Residue replacements in a minibinder against a Staphylococcaceae N-acetyltransferase

Target N-acetyltransferase: MVEVKHSNHKFYVGESEDHVDAYMSYVPSGKQRIIIDHTEVGESLQGQGVGKQLVKAAVEYARENDLKILATCPFAKGVLEKTTEYHDVYQK

Starting 66-residue minibinder: HLEIYFDYDKKNNEYIIIFIFYEEGRDSTWPIIVLFKIINGEIKDPYIEIFEKFKDGSYKEKTIIL

Modelled complex:
């Protein structure tokens, strides 16, 4: 398990928001949704489920803040589509 | 790519149609979002949100009221 941090419209793993090993970014749309538009997992973290942990962090953030999630990023879209537990916030 | 979503804003009892246009890239997109509210069977307050992201991670948002 890695620690996922949240700052400046991204969820990330790394030393700081300026030195990330993996991240998932979004743009806010209106007051009640975010759109996940990019995911990047560094080579050293590949194969460890970090991308799925980033999606999980985004889902938890959305639940806590009464938001819906849209995804245009192919990785995030795939995880959200396959994970029915997240469909309380995922707008498909 | 074009995706169309229907949403219901329970707090305001409003239906929302969301059109998202984006160019599919590897893991990056630049969405253009058009939103329509439907109140009492009528389209109200349509607007467009445009996001342009830059290589440094920043973005600009522009909202156009239709």

The target site comprised the strand residues Ser25 to Pro28, Arg33, Ile35, Asp37, Lys68 and Leu70, together with the loop residues His9, Ser29 to Gln32, Asp66, Thr72 and Gln91. All structures and effects on binding described here came from computational prediction, and none was measured in a laboratory.

Each variant was made from, and compared with, the best design up to that point, called the parent sequence. The first parent was the starting minibinder, which could not be placed reliably on the target.

1. Lys53Arg exchanged one basic side chain for another in binder strand 5, where the lysine had no assignable contacts. Computed binding was essentially unchanged, and the parent sequence was kept. The variant also lacked a defined binding mode, so the arginine's role could not be judged.

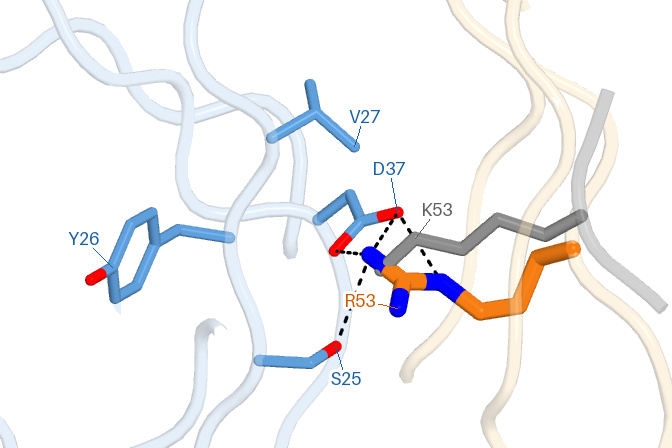
Lys53Arg, with the old side chain in gray, the new one in orange, and target Ser25, Tyr26, Val27 and Asp37 in blue. Only one of the repeated predictions is pictured each time, with dashes for its possible hydrogen bonds; only those that persist from model to model count as bonds in the text.

2. Asp7Ser, Ile33Ala and Glu49Asn removed two negative charges and shortened a hydrophobic side chain, at positions in binder strands 1, 3 and 5 with no known partners. The variant was predicted to bind worse and was discarded. Its placement remained uncertain, leaving no contacts to explain the decline.

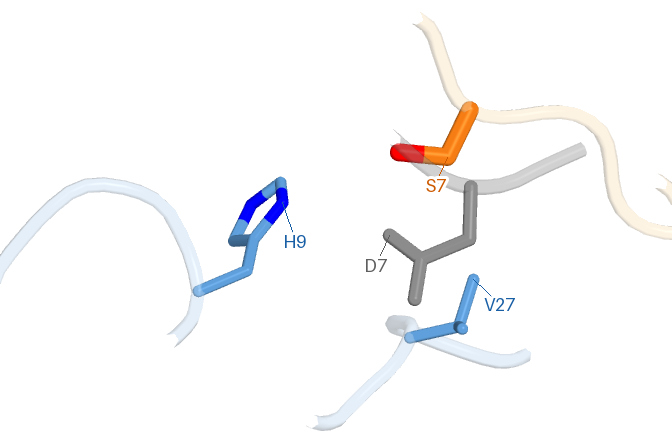
Asp7Ser near target His9 and Val27, with the old binder superimposed on the new pose.

3. Ile16Trp put a bulky aromatic ring in binder strand 2, in place of an isoleucine without established contacts. The variant was predicted to bind about as well as the parent sequence and was not kept. The added bulk produced no reliable orientation on the target.

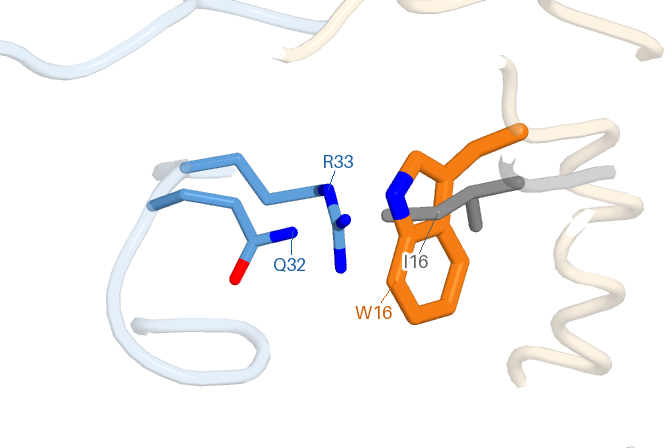
Ile16Trp beside target Gln32 and Arg33.

4. Pro31Phe replaced a proline in binder strand 3 that had no identifiable partner. Computed binding went up, and the variant became the parent sequence. The binder now had a defined position, with Phe31 resting against target Asp37. The ring probably supplied packing surface, and removing proline, which lacks a backbone amide hydrogen, may also have made the strand more regular.

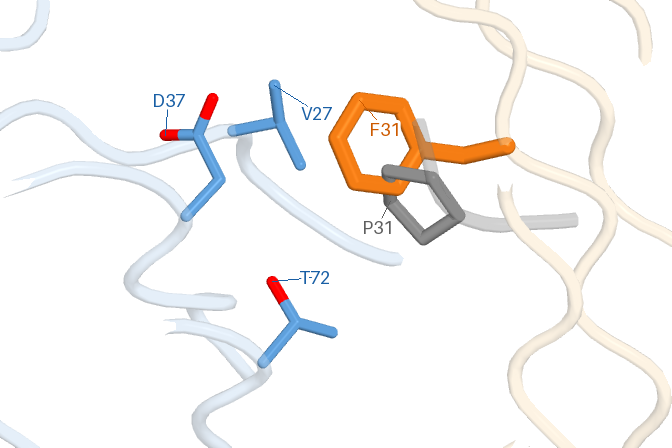
Pro31Phe with target Val27, Asp37 and Thr72.

5. Phe54Tyr added a hydroxyl to a ring in binder strand 5 that made no persistent target contact. The variant was equivalent by the score, so Phe54 stayed. The tyrosine found no regular partner either, consistent with a position outside the interface.

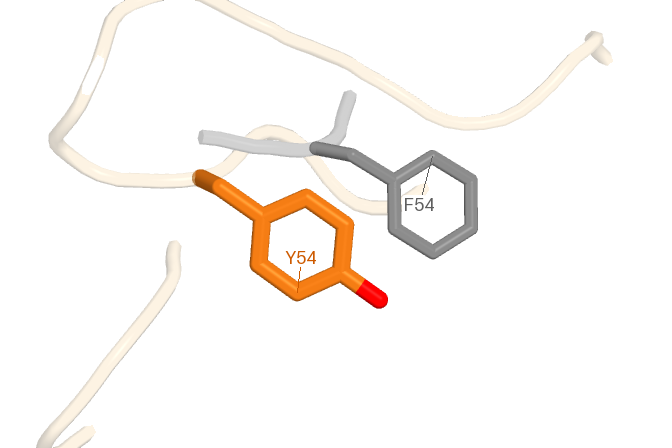
Phe54Tyr, with no target residue near enough to be drawn.

6. Ile16Ser introduced a small polar residue into binder strand 2, where the isoleucine had not steadily engaged the target. The variant was predicted to bind much more tightly and became the parent sequence. Ser16 hydrogen-bonded to target Arg33, and the binder shifted. Its Asp7 gained a salt bridge to Arg33, and its Tyr8 a backbone hydrogen bond to target Lys68. Binder Tyr5 left target Leu70 and Ala71 for Thr72, while binder Glu3 lost its salt bridge to target Lys77. A small hydrogen-bond acceptor plausibly accommodated the arginine as isoleucine could not. Tryptophan had not helped here, although it was tested before Phe31 was present.

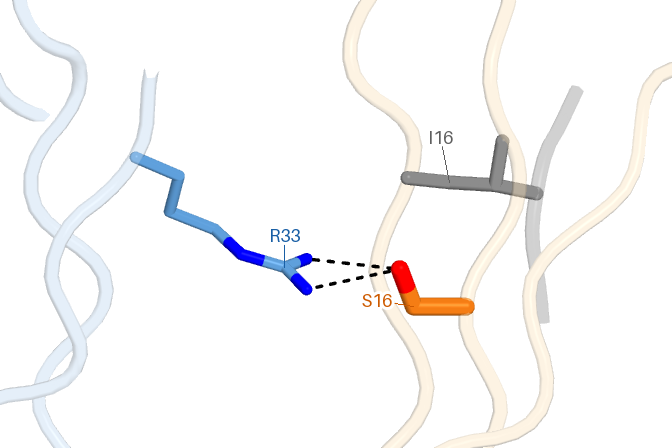
Ile16Ser and target Arg33, with the old binder superimposed on the new pose.

7. Tyr8Leu, Ile18Val and Phe31His altered binder strands 1, 2 and 3. On the target, Tyr8 had made its backbone bond to Lys68, Ile18 had grazed Arg33, Ile35 and Leu70, and Phe31 had lain against Val27 and Asp37. Computed binding went down sharply, and the variant was rejected. It could no longer be placed with confidence. Reduced hydrophobic surface was a possible cause, but the three effects could not be separated.

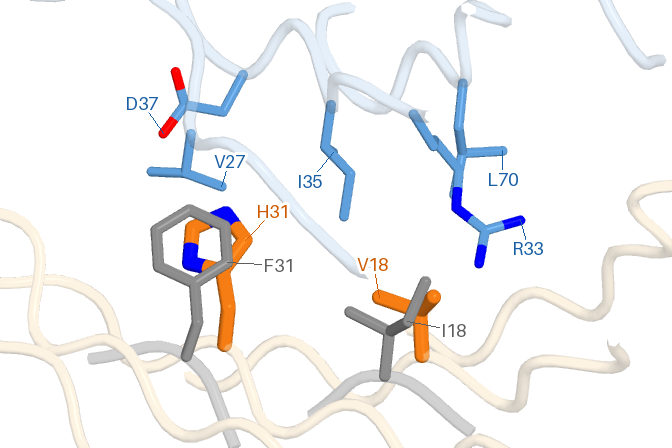
Phe31His and Ile18Val with target Val27, Arg33, Ile35, Asp37 and Leu70.

8. Phe54Tyr recurred in the parent sequence carrying Ser16, where the strand 5 phenylalanine still had no lasting target contact. Expected affinity stayed about level, and the replacement was not adopted. Binder Phe51 gained contact with target Pro28, but Tyr54 itself remained unengaged, which probably explained the lack of effect.

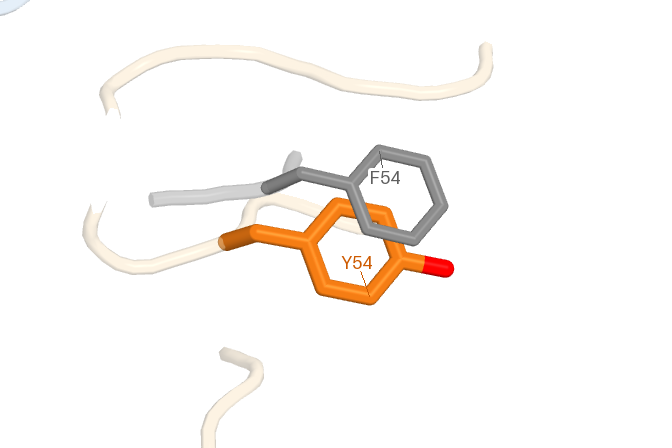
Phe54Tyr, with no target residue within drawing range.

9. Asp7Leu, Leu35Ala and Tyr47Arg changed binder strands 1, 3 and 5. Asp7 had formed salt bridges with target Arg33 and Lys68 and touched Leu70. Leu35 had brushed target Gly30 and Arg33, and Tyr47 target Gly30 and Lys31. The variant was predicted to bind comparably, and the parent sequence was retained. In a shifted pose, Leu7 lay against target Arg33 and Lys68, Ala35 scarcely reached Arg33, and Arg47 brought a like charge near that arginine. Binder Glu3 gained salt bridges to target Lys77 and Lys92, which may have offset the lost ion pairs and lost contacts with target Lys31.

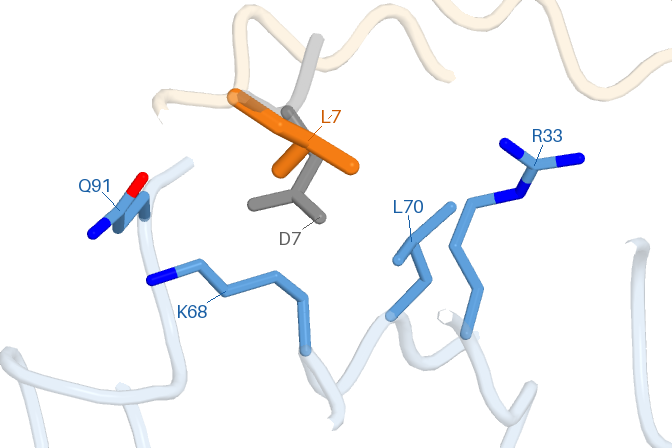
Asp7Leu with target Arg33, Lys68, Leu70 and Gln91, the old binder overlaid on the new pose.

10. Lys10Glu reversed the charge of a binder loop residue with no stable target partner. Computed binding hardly moved, and Lys10 was kept. Glu10 was likewise unengaged, and nearby changes apparently balanced out. Binder Asn12 gained a hydrogen bond to target Gln32 and binder Glu14 a salt bridge to target Lys31, while binder Asp7 and Tyr8 lost their bonds to target Lys68.

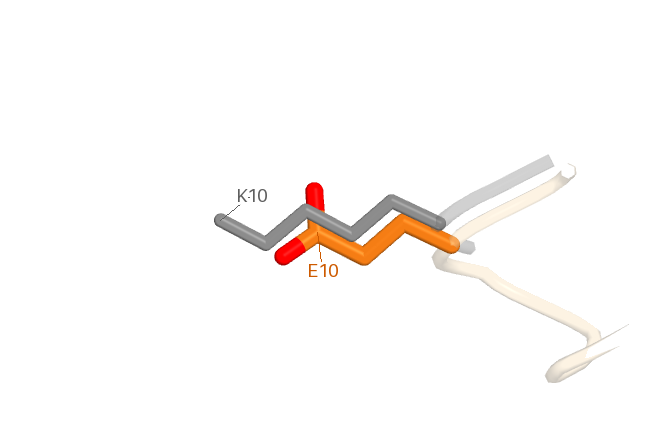
Lys10Glu, with no target residue close enough to show.

11. Tyr47Arg was made alone, replacing the binder strand 5 tyrosine that lightly touched target Gly30 and Lys31. The variant was predicted to bind far more weakly and was dropped. Arg47 only grazed Gly30. Binder Glu14 and Glu49 lost contacts with target Lys31 and Ser29, respectively, although binder Lys53 gained a hydrogen bond to the backbone of target Tyr26. Positive charge was probably unfavorable near target Lys31 and Arg33, a cost that the accompanying replacements and shifted pose may have masked in variant 9.

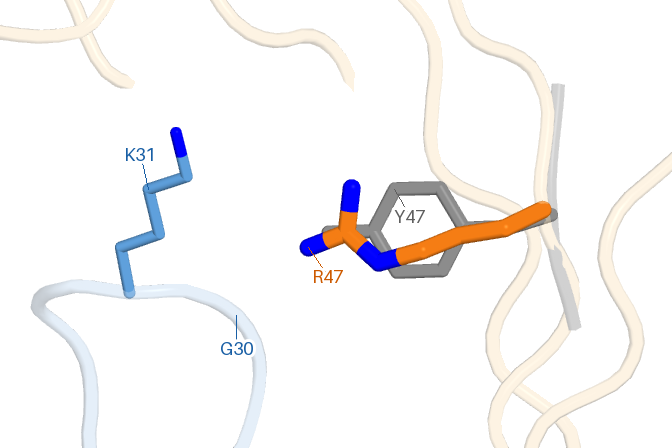
Tyr47Arg beside target Gly30 and Lys31.

12. Tyr59Glu replaced a tyrosine in binder strand 6 that hydrogen-bonded to target His9 and rested against both His9 and Pro28. The replacement was expected to reduce affinity greatly, and the parent sequence stood. Glu59 kept the His9 contacts but not the one with Pro28. Elsewhere, binder Tyr8 and Glu14 lost hydrogen bonds to target Lys68 and Lys31, despite new packing along strand 1. In this background, the ring's contact with proline may have helped seat the binder.

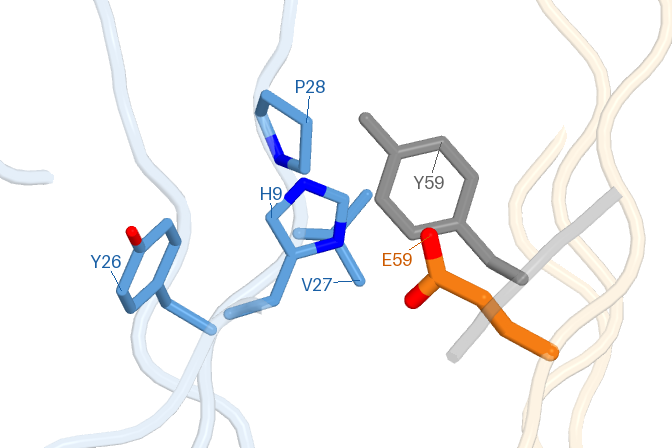
Tyr59Glu with target His9, Tyr26, Val27 and Pro28.

13. Asp7Ala, Phe51Val and Tyr59Trp modified binder strands 1, 5 and 6. Asp7 had paired with target Arg33 and Lys68, Phe51 had contacted target Val27, and Tyr59 had engaged target His9 and Pro28. The variant was markedly inferior by the score and was set aside. The binder moved, with Ala7 meeting target Gln91, Val51 staying on Val27, and Trp59 touching His9 without a hydrogen bond. The loss of polar contacts from both strands 1 and 6 may have contributed, though no single replacement could be blamed.

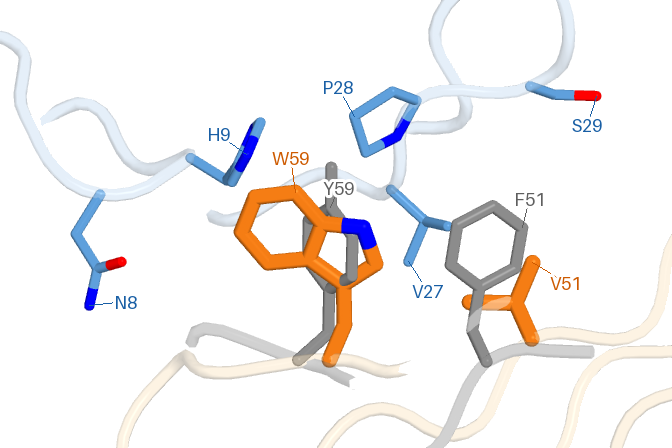
Tyr59Trp and Phe51Val with target Asn8, His9, Val27, Pro28 and Ser29.

14. Ile18Glu placed a carboxylate in binder strand 2, where isoleucine had made glancing contact with target Arg33, Ile35 and Leu70. Computed binding fell steeply, so Ile18 was retained. No dependable binding mode remained. Despite the nearby arginine, the charge was probably costly to strip of water beside two hydrophobic target side chains.

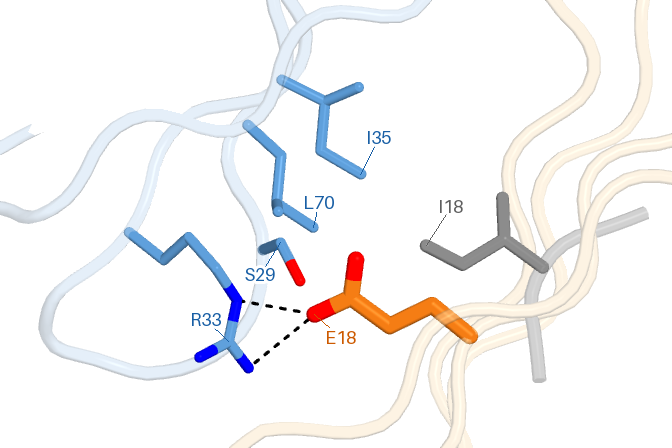
Ile18Glu with target Ser29, Arg33, Ile35 and Leu70.

15. Lys11His removed a binder loop lysine that formed a salt bridge with target Asp66. The variant was predicted to bind about equally well and was not carried forward. His11 just reached target Gln32, and binder Phe51 gained contact with target Pro28. The salt bridge apparently contributed little, or the new packing compensated for it.

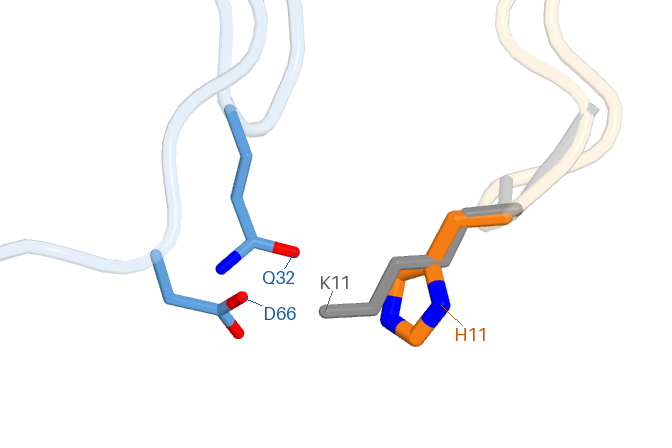
Lys11His near target Gln32 and Asp66.

16. Ile33Thr, Lys53Arg and Tyr59Glu altered binder strands 3, 5 and 6. Ile33 had skimmed target Ser29, Arg33 and Ile35. Lys53 had hydrogen-bonded to target Ser25, touched Val27 and paired with Asp37, while Tyr59 had contacted target His9 and Pro28. The variant was predicted to bind far better and became the parent sequence. Thr33 hydrogen-bonded to target Ser29, Arg53 kept the Asp37 salt bridge and bonded to the backbone of target Tyr26, and Glu59 held on to His9. Among other rearrangements, binder Glu14 formed a salt bridge with target Lys31, and binder Tyr5 returned to target Leu70. Because Tyr59Glu alone had been unfavorable, the gain probably depended on Thr33, Arg53 or the combination. Neither was isolated in this background, since the neutral Lys53Arg result came from a binder with no defined pose.

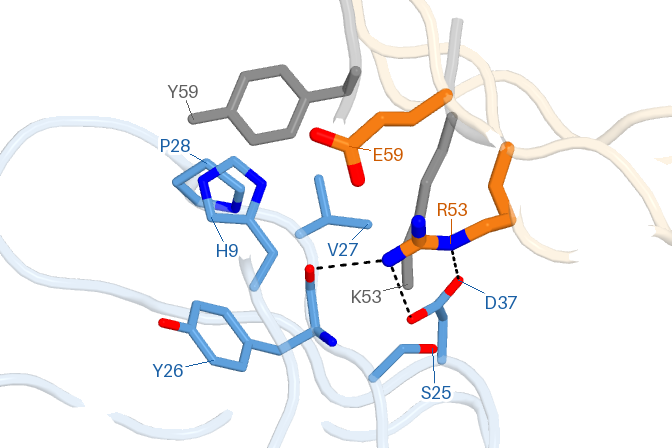
Lys53Arg and Tyr59Glu with target His9, Ser25, Tyr26, Val27, Pro28 and Asp37.

17. Lys11Glu, Phe31Leu and Glu49Asp changed a binder loop and strands 3 and 5. Lys11 had paired with target Asp66, Phe31 had covered target Val27, Ile35 and Asp37, and Glu49 had hydrogen-bonded to the backbone of target Gly30. Together the replacements were expected to reduce affinity severely, and none was kept. The binder's placement became uncertain. Repulsion from Asp66, loss of the aromatic ring and the shorter reach of aspartate were all possible causes.

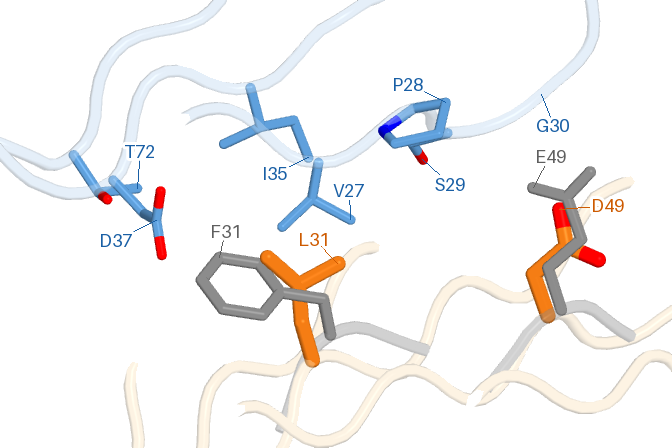
Phe31Leu and Glu49Asp with target Val27 to Gly30, Ile35, Asp37 and Thr72.

18. Glu14Leu and Ile18Tyr in binder strand 2 were combined with Phe31Lys in strand 3. Glu14 had formed a salt bridge with target Lys31, Ile18 had rested on target Arg33, and Phe31 on target Val27, Ile35 and Asp37. The variant was predicted to bind much worse and was rejected. No reliable complex was obtained. The lost ion pair, crowding at position 18 or a charge against the hydrophobic patch could each have contributed.

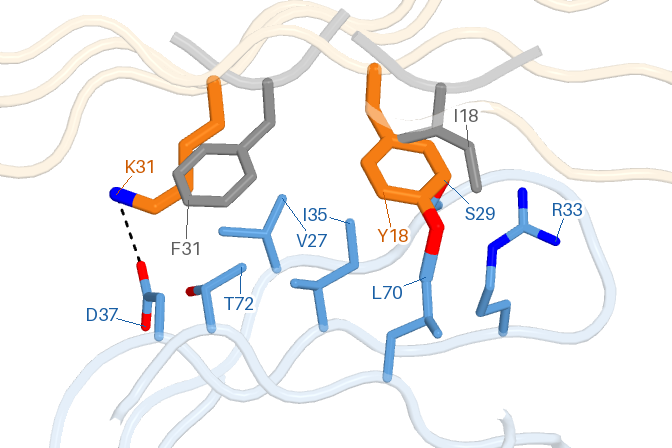
Phe31Lys and Ile18Tyr with target Val27, Ser29, Arg33, Ile35, Asp37, Leu70 and Thr72.

The best design overall was variant 16, which carried Ile16Ser, Pro31Phe, Ile33Thr, Lys53Arg and Tyr59Glu. It had a confidently modelled interface and was predicted to bind far more tightly than the starting minibinder.

Final sequence: HLEIYFDYDKKNNEYSIIFIFYEEGRDSTWFITVLFKIINGEIKDPYIEIFERFKDGSEKEKTIIL

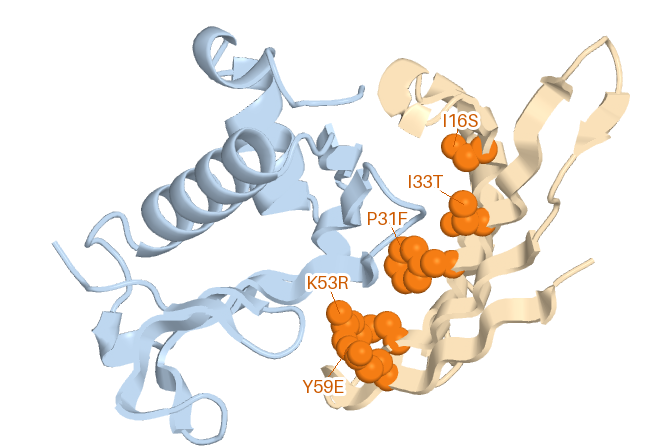
The whole final complex, with the target in pale blue, the binder in pale orange and the side chains that differ from the start as orange spheres.

The predictions favored a binder with phenylalanine at position 31, over target Val27, Ile35 and Asp37, and a small hydrogen-bonding residue at 16, facing target Arg33. Each was supported by a single replacement, as was the preference for hydrophobic Ile18 over glutamate and for neutral Tyr47 over arginine. Binder Thr33, Arg53 and Glu59 were favored as a set, offering polar partners to target Ser29, to Tyr26 and Asp37, and to His9, respectively.

In the favored interface, the binder's acidic Asp7 and Glu14 met the target's basic Arg33, Lys68 and Lys31, and its Glu49 reached the backbone of target Gly30. The binder's aromatic Phe51 lay on target Val27 and Pro28, and its Tyr5 on target Leu70. None of these was tested alone, and leucine at 7 was tolerated in one combination. Binder positions 10, 11 and 54 accepted the single replacements tried.

The predictions argued against a negative charge at binder position 18, a positive charge at 47, and glutamate at 59 without its companion replacements. They also favored leaving Phe31 in place, since every variant that removed it lost its defined pose, although each carried other replacements as well.